Nanobody designs against a phosphomethylpyrimidine kinase

The target was phosphomethylpyrimidine kinase from Nitrososphaerota, possibly a single domain of it.

Target sequence: MNLLTIGGSDPSSGAGIQSDIKAFAEFDAYGLTVITAITGQNTTSFGMIEPVSQKILQNQLESITADFKIDGIKIGMVYNSQIIKTLYKQLKK

Starting nanobody, numbered sequentially along the chain: DVQLQASGGGSVQAGGSLRLSCVASQNILSFKAMGWYRQVPGSQRERVALIMDFLRAYAGSVEGRFTISRDNAKNSIYLQMNNLKPEDSAVYYCRALRSNAYWGQGTQVTVSS

Modelled complex:
């Protein structure tokens, strides 16, 4: 079972794609990621957010969908309208 | 302290339906994910279904026949099992994940041909 999480990278692993990957593993699923933003976080504070470029977002989506049959998708935080449009266009296929 | 109470098991003939329930002692919105596992004697528990936010995913052997759902007001998840087969006979367990993983008590499902 291949499950995809689309969202921000939380370096503390308390949220974001890291938290999702741990949950997928705990439920015996192979976890896949598409990062929409890089964040600086820890358990008590939130620093910077950098949304990923359109180019690398599209490349991540293409790379994963070309190689894996996706059995489910979880969409987390989406940081701007361009990311939403790219996700819609690519996942509509 | 988290307690999960599974119920709704029983005996049914092949082609029949059952609905399993799992009631949590705490607000189920606090869990990252919840799901159903099953175990036949001598084998490991296997994932049947999981629910995480709007994501629902199923083992291939039950897809199209089983449906997991959640009722936040009742602190419960459910497993609707339709078109049951003898190979679906097992002890069914609910599971919840937060900082730790928790298991409920099993409920026996027996499907006779």
């Amino acid at each position: 079972m291949n499950l995809l999480t689309i969202g921000g990278s939380d370096p503390s692993s308390g949220a974001g794609i890291q938290s999702d990957i741990k949950a997928f593993a705990e439920f015996d699923a192979y976890g896949l990621t598409v990062i929409t933003a890089i964040t600086g976080q820890n358990t008590t504070s939130f620093g910077m957010i950098e949304p990923v470029s359109q180019k690398i977002l599209q490349n991540q989506l293409e790379s994963i969908t070309a190689d894996f049959k996706i059995d489910g998708i979880k969409i987390g935080m989406v940081y701007n309208s361009q990311i939403i449009k790219t996700l819609y266009k690519q996942l509509k296929k | 302290d988290v307690q999960l109470q599974a119920s709704g098991g029983g005996s049914v003939q092949a082609g029949g339906s059952l609905r399993l329930s799992c009631v949590a002692s705490q607000n189920i919105l606090s869990f990252k994910a919840m799901g159903w596992y099953r175990q036949v004697p001598g084998s490991q528990r296997e994932r049947v279904a999981l629910i995480m936010d709007f994501l629902r995913a199923y083992a291939g052997s039950v897809e199209g026949r089983f449906t997991i759902s959640r009722d936040n007001a009742k602190n419960s998840i459910y497993l609707q099992m339709n078109n049951l087969k003898p190979e679906d006979s097992a002890v069914y367990y609910c599971r919840a994940l937060r900082s730790n993983a928790y298991w409920g008590q099993g409920t026996q499902v027996t499907v006779s041909s």

All structures and binding effects were predictions from evaluating modelled interfaces, not measurements.

Design 1. With K32R and G35M in CDR1, the nanobody ranked about level with the start. K32 had lain against target S19, D20 and A23, hydrogen bonding to S19 and forming a salt bridge with D20, whereas arginine kept only a hydrogen bond to the S19 backbone. Methionine reached target E26 and F27 from a position where glycine had only grazed F27. Gains and losses may have cancelled, and the start remained the current lead.

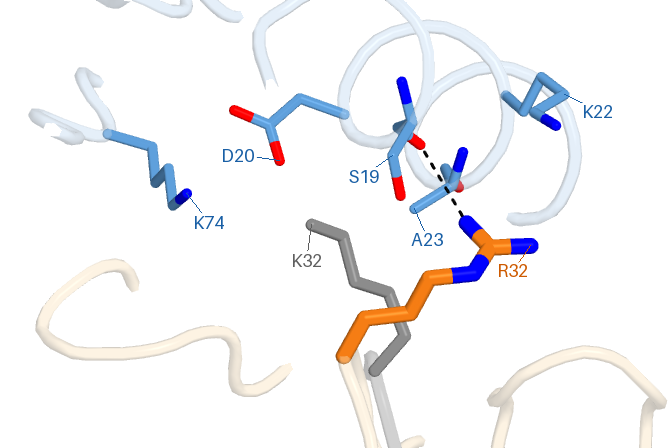
K32R beside target S19, D20, A23 and K74, with the old side chain gray, the new one orange and target residues blue. Dashes in these pictures mark polar contacts in a single prediction; the discussion ignores those that don't recur across predictions.

Design 2. The CDR3 replacements L97M and A101D sent computed binding sharply down. L97 had covered target A23, E26 and F27, and A101 had rested against E26. The variant had no reliable pose, so its contacts could not be read, although an aspartate beside that glutamate would be expected to repel it.

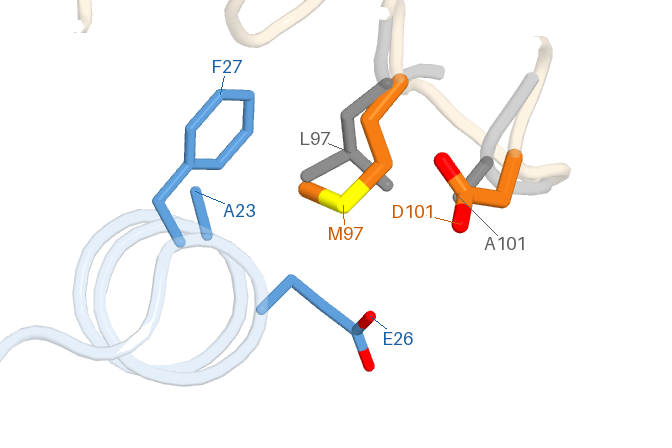
L97M and A101D with target A23, E26 and F27.

Design 3. Combining L55I in CDR2 with L97R in CDR3 gave a variant that badly underperformed in silico. The leucines had met two largely nonpolar patches, L55 at target L3, F24 and G72, and L97 around target A23 and F27. No dependable binding mode emerged. Isoleucine's earlier branching or arginine's charge may have fitted poorly.

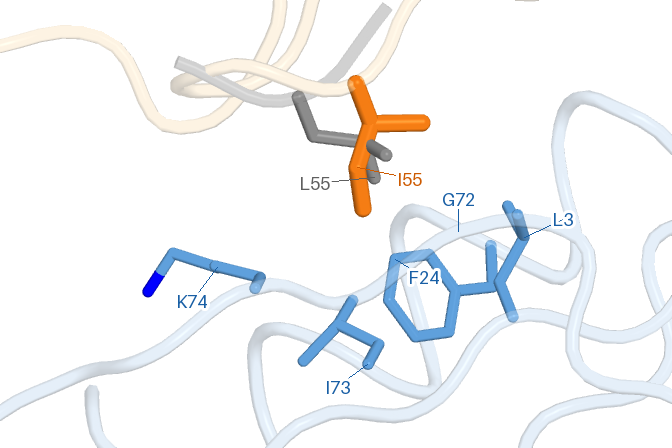
L55I with target L3, F24, G72, I73 and K74.

Design 4. L29T in CDR1 and L55F in CDR2 together ranked higher than the start. Position 29 had no steady contact with the target either way. F55 retained the leucine's contacts with target L3, F24 and G72 and extended to I73 and K74, while binder A57 picked up target L3. A broad aromatic ring plausibly suited this hydrophobic surface, though its effect was not isolated. Both replacements entered the current lead.

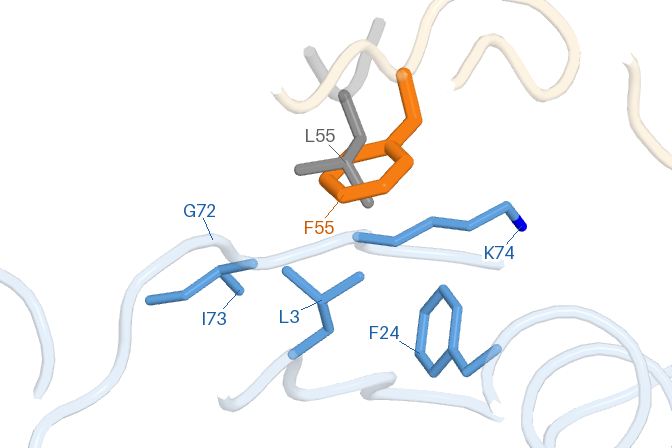
L55F with target L3, F24, G72, I73 and K74.

Design 5. K32Y and F55R were predicted to destabilize the complex severely. The model could not place this variant with confidence. Tyrosine could not reproduce the lysine's salt bridge to target D20, and arginine would bring a positive charge to the hydrophobic patch beside target K74, so either was a plausible cause.

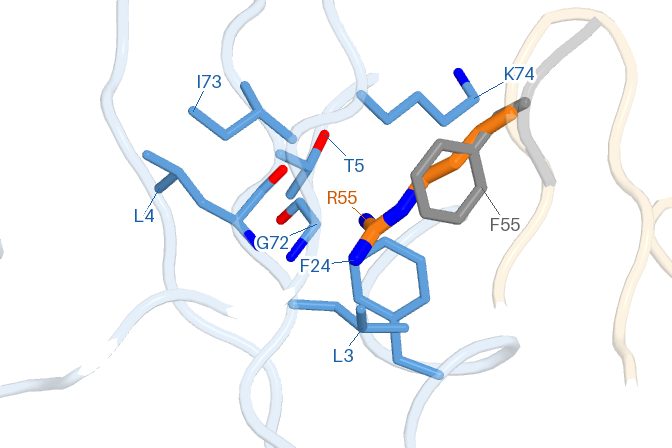
F55R, overlaid on the earlier design's pose, near target L3, F24, G72, I73 and K74.

Design 6. Computed binding was essentially unchanged by F55L and R56I in CDR2. The restored leucine touched target F24, G72, I73 and K74, but both it and binder A57 lost contact with L3. Neither residue at position 56 engaged the target consistently. Leucine thus appeared adequate in this setting, which cautioned against crediting the ring alone for design 4. The current lead kept F55 and R56.

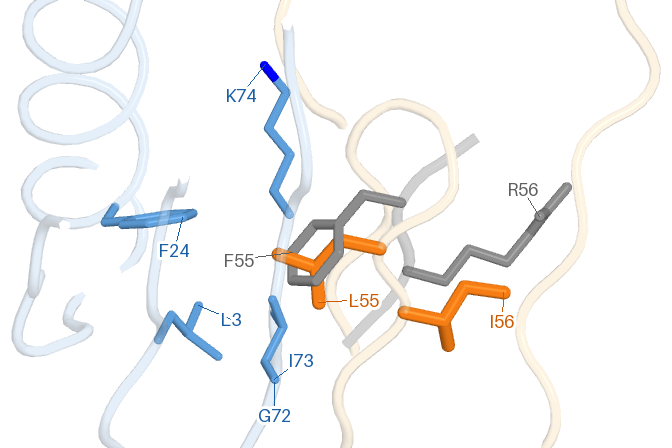
F55L and R56I with target L3, F24, G72, I73 and K74.

Design 7. A variant carrying L50I and M52V in CDR2 and L97A in CDR3 ranked lower than the current lead. I50 still lay against target F27. V52 kept target A23, F24 and K74 but fell short of D20, and A97 gave up A23. Binder D53 formed a salt bridge with target K74 while also sitting near the like-charged D20. The shorter side chains at 52 and 97 probably left the target helix less well covered.

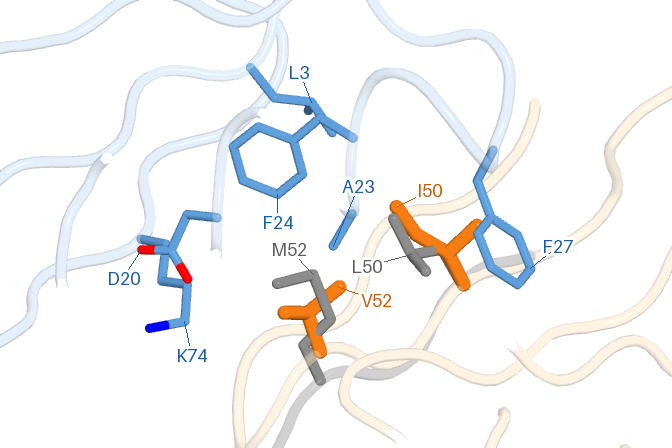
M52V and L50I with target D20, A23, F24, F27 and K74.

Design 8. After the CDR2 replacements L50P and Y58G, computed binding fell steeply. L50 had pressed against target F27, while Y58 had only brushed target M1. No trustworthy pose was obtained. Proline removes a backbone hydrogen-bond donor and glycine adds flexibility, so the pair may have disturbed the structure that presents CDR2.

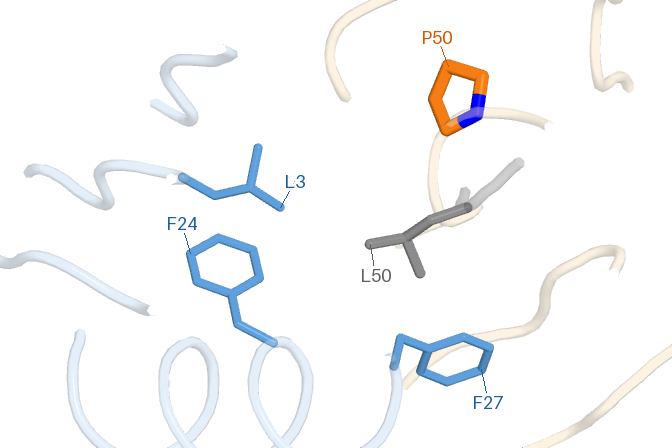
L50P, superimposed on the earlier design's pose, with target L3, F24 and F27.

Design 9. The variant with A59T in CDR2 and R98Q in CDR3 outperformed the current lead in silico. Position 59 made only marginal contact with target M1 before and after, and position 98 had no persistent target contact. Binder L97 even lost its contact with target F27, so the contacts did not explain the gain. Both replacements were carried forward.

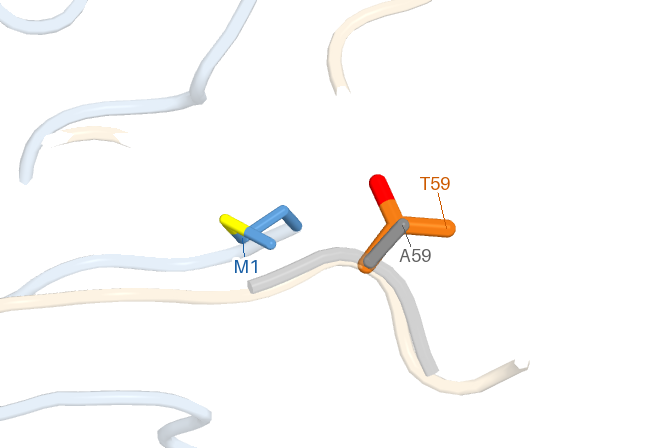
A59T beside target M1.

Design 10. F55M in CDR2 with A101H in CDR3 lowered computed binding. Methionine reached the same target residues as phenylalanine, but histidine only skimmed target E26, against which alanine had rested. Binder R95 stopped packing against E26, and A57 lost target L3. A salt bridge from binder D53 to target K74 and renewed contact between L97 and target F27 apparently did not compensate.

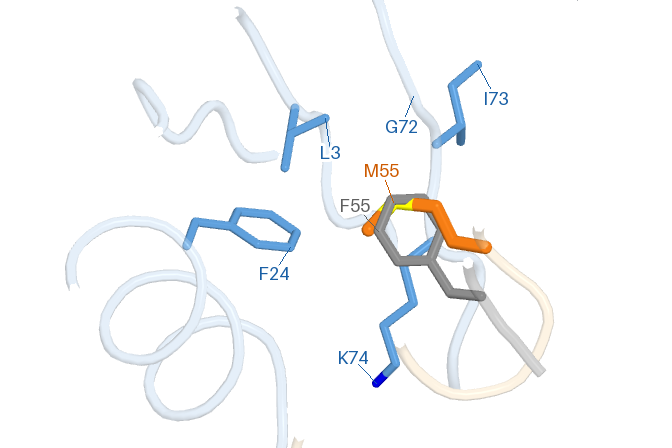
F55M with target L3, F24, G72, I73 and K74.

Design 11. Pairing K32R with A33N in CDR1 produced a variant that ranked far lower. Its placement on the target was too uncertain to interpret. Arginine at 32 had been tolerated in design 1, which cast some suspicion on the polar asparagine replacing an alanine that touched target F27. The accompanying residues differed, however, so this remained an inference.

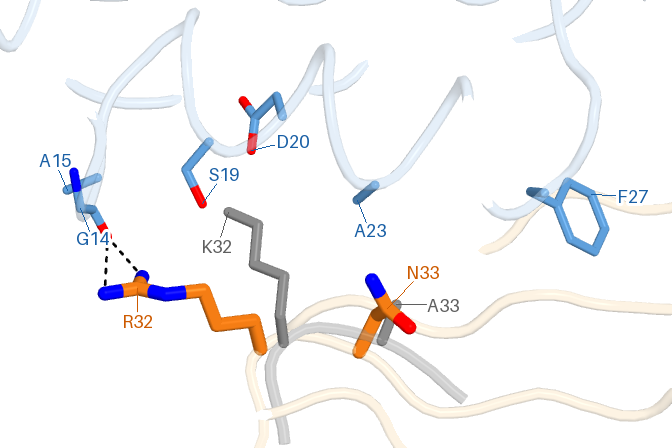
K32R and A33N with target S19, D20, A23 and F27.

Design 12. G35K in CDR1 and A101T in CDR3 were predicted to destabilize the complex greatly. The lysine touched target F27 and hydrogen bonded to the E26 backbone, but T101 had no steady target contact. Binder A33 lost F27, and binder R47 and R95 lost their hydrogen bonds to the backbones of F27 and E26, respectively. Since methionine had been accommodated at 35, bulk alone seemed an unlikely cause. The added charge, the threonine or both may have disrupted this network.

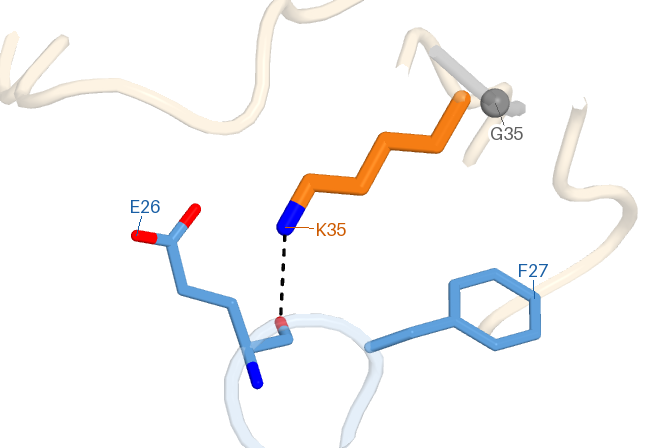
G35K with target E26 and F27.

Design 13. With K32T in CDR1 and A101H in CDR3, the nanobody underperformed in silico by a wide margin. The prediction did not settle on a credible pose. Short, neutral threonine could not supply the salt bridge to target D20. A101H had accompanied a milder decline in design 10, suggesting that the loss of lysine added to the damage.

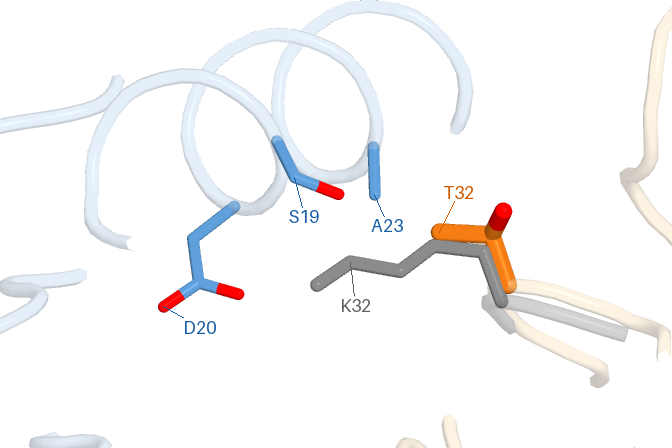
K32T with target S19, D20 and A23.

Design 14. Computed binding went down with L97K and A101H in CDR3. K97 traded contact with target A23 for F27 and formed a salt bridge with E26, but binder R95 lost its own salt bridge and packing there. H101 no longer held contact with the target, and binder K32 stopped packing against target D20. The new lysine seemed to take over an existing charge pair instead of adding one.

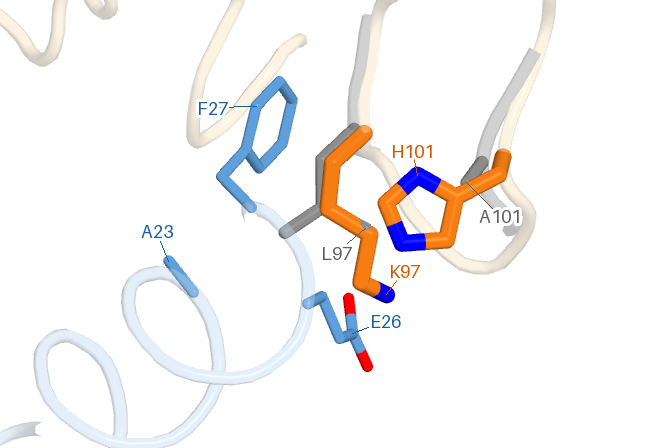
L97K and A101H with target A23, E26 and F27.

Design 15. F54D and R56L in CDR2, together with R95K in CDR3, were predicted to stabilize the complex. Positions 54 and 56 lacked steady target contacts throughout. K95 preserved the arginine's salt bridge and backbone hydrogen bond to target E26 and its packing against E26 and F27, while binder L97 regained F27. Lysine evidently could fill the same role, but such similar contacts left the source of the gain unclear. All three replacements joined the current lead.

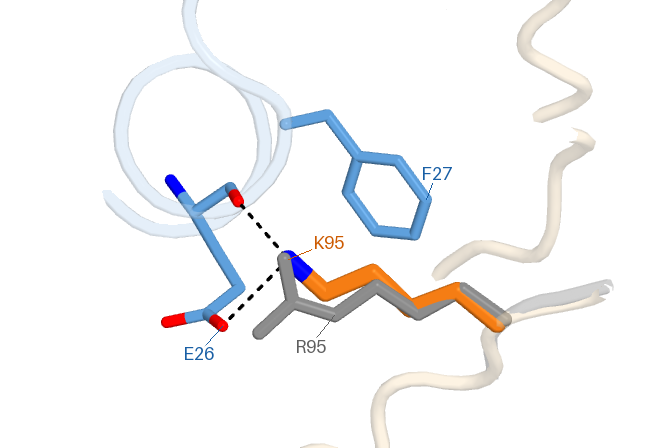
R95K with target E26 and F27.

Design 16. The combination of F55L and Y58Q in CDR2 with K95G in CDR3 ranked much lower. No convincing complex was modelled. Leucine at 55 had been acceptable earlier, and Y58 scarcely reached target M1. The likeliest cause was therefore the glycine, which removed the side chain paired with target E26, although a structural role for Y58 could not be excluded.

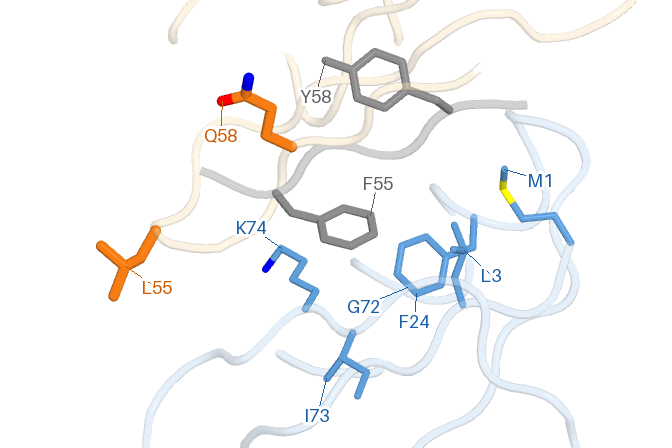
F55L and Y58Q, placed on the earlier design's pose, with target M1, L3, F24, G72, I73 and K74.

Design 17. L50K in CDR2 and L97R in CDR3 brought a large drop in computed binding. Both leucines had contacted target F27, and the variant's pose was unresolved. Placing two positive charges around that hydrophobic ring was probably unfavorable.

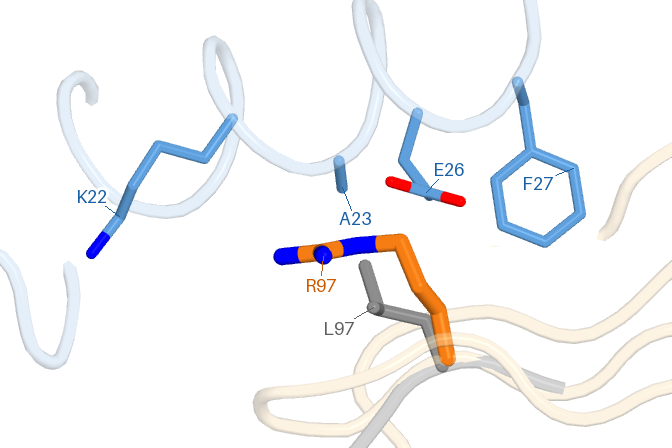
L97R, overlaid on the earlier design's pose, with target K22, A23, E26 and F27.

Design 15 was the best overall, carrying L29T, F54D, L55F, R56L, A59T, R95K and R98Q. It ranked far higher than the start, with a moderately confident predicted interface.

Final sequence: DVQLQASGGGSVQAGGSLRLSCVASQNITSFKAMGWYRQVPGSQRERVALIMDDFLAYTGSVEGRFTISRDNAKNSIYLQMNNLKPEDSAVYYCKALQSNAYWGQGTQVTVSS

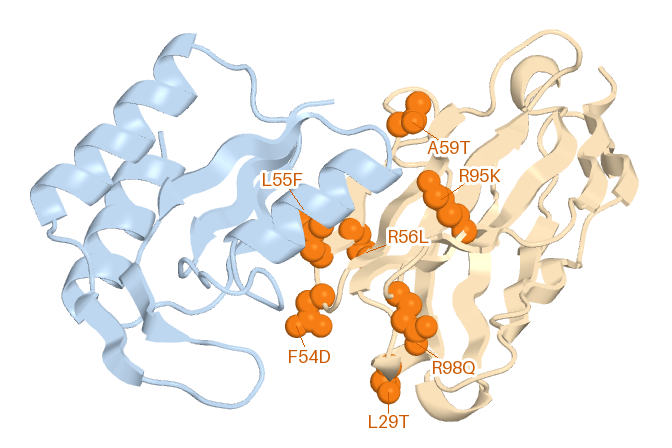
The final complex, with the target pale blue, the binder pale orange and side chains that differ from the start as orange spheres.

The predictions favored a binder that surrounded target F27 with nonpolar A33, L50 and L97, while framework Y37 and R47 packed against it and hydrogen bonded to its backbone and to D28. Along the neighboring target surface, M52 spanned D20 to F24 and reached K74, and a large hydrophobic residue at 55, phenylalanine or possibly leucine, covered the patch around F24 and G72. Positive charges suited the two acidic residues of the target helix, with lysine at 32 for D20 and lysine or arginine at 95 for E26. Alanine was preferred at 101, beside E26.

The predictions disfavored designs that added charge at 35, 50, 55 or 97, shortened 52 and 97, put proline at 50, enlarged 101, or removed the positive charge at 32 or 95. Because replacements always came in groups, these preferences were inferences, and several of those retained made little or no contact with the target.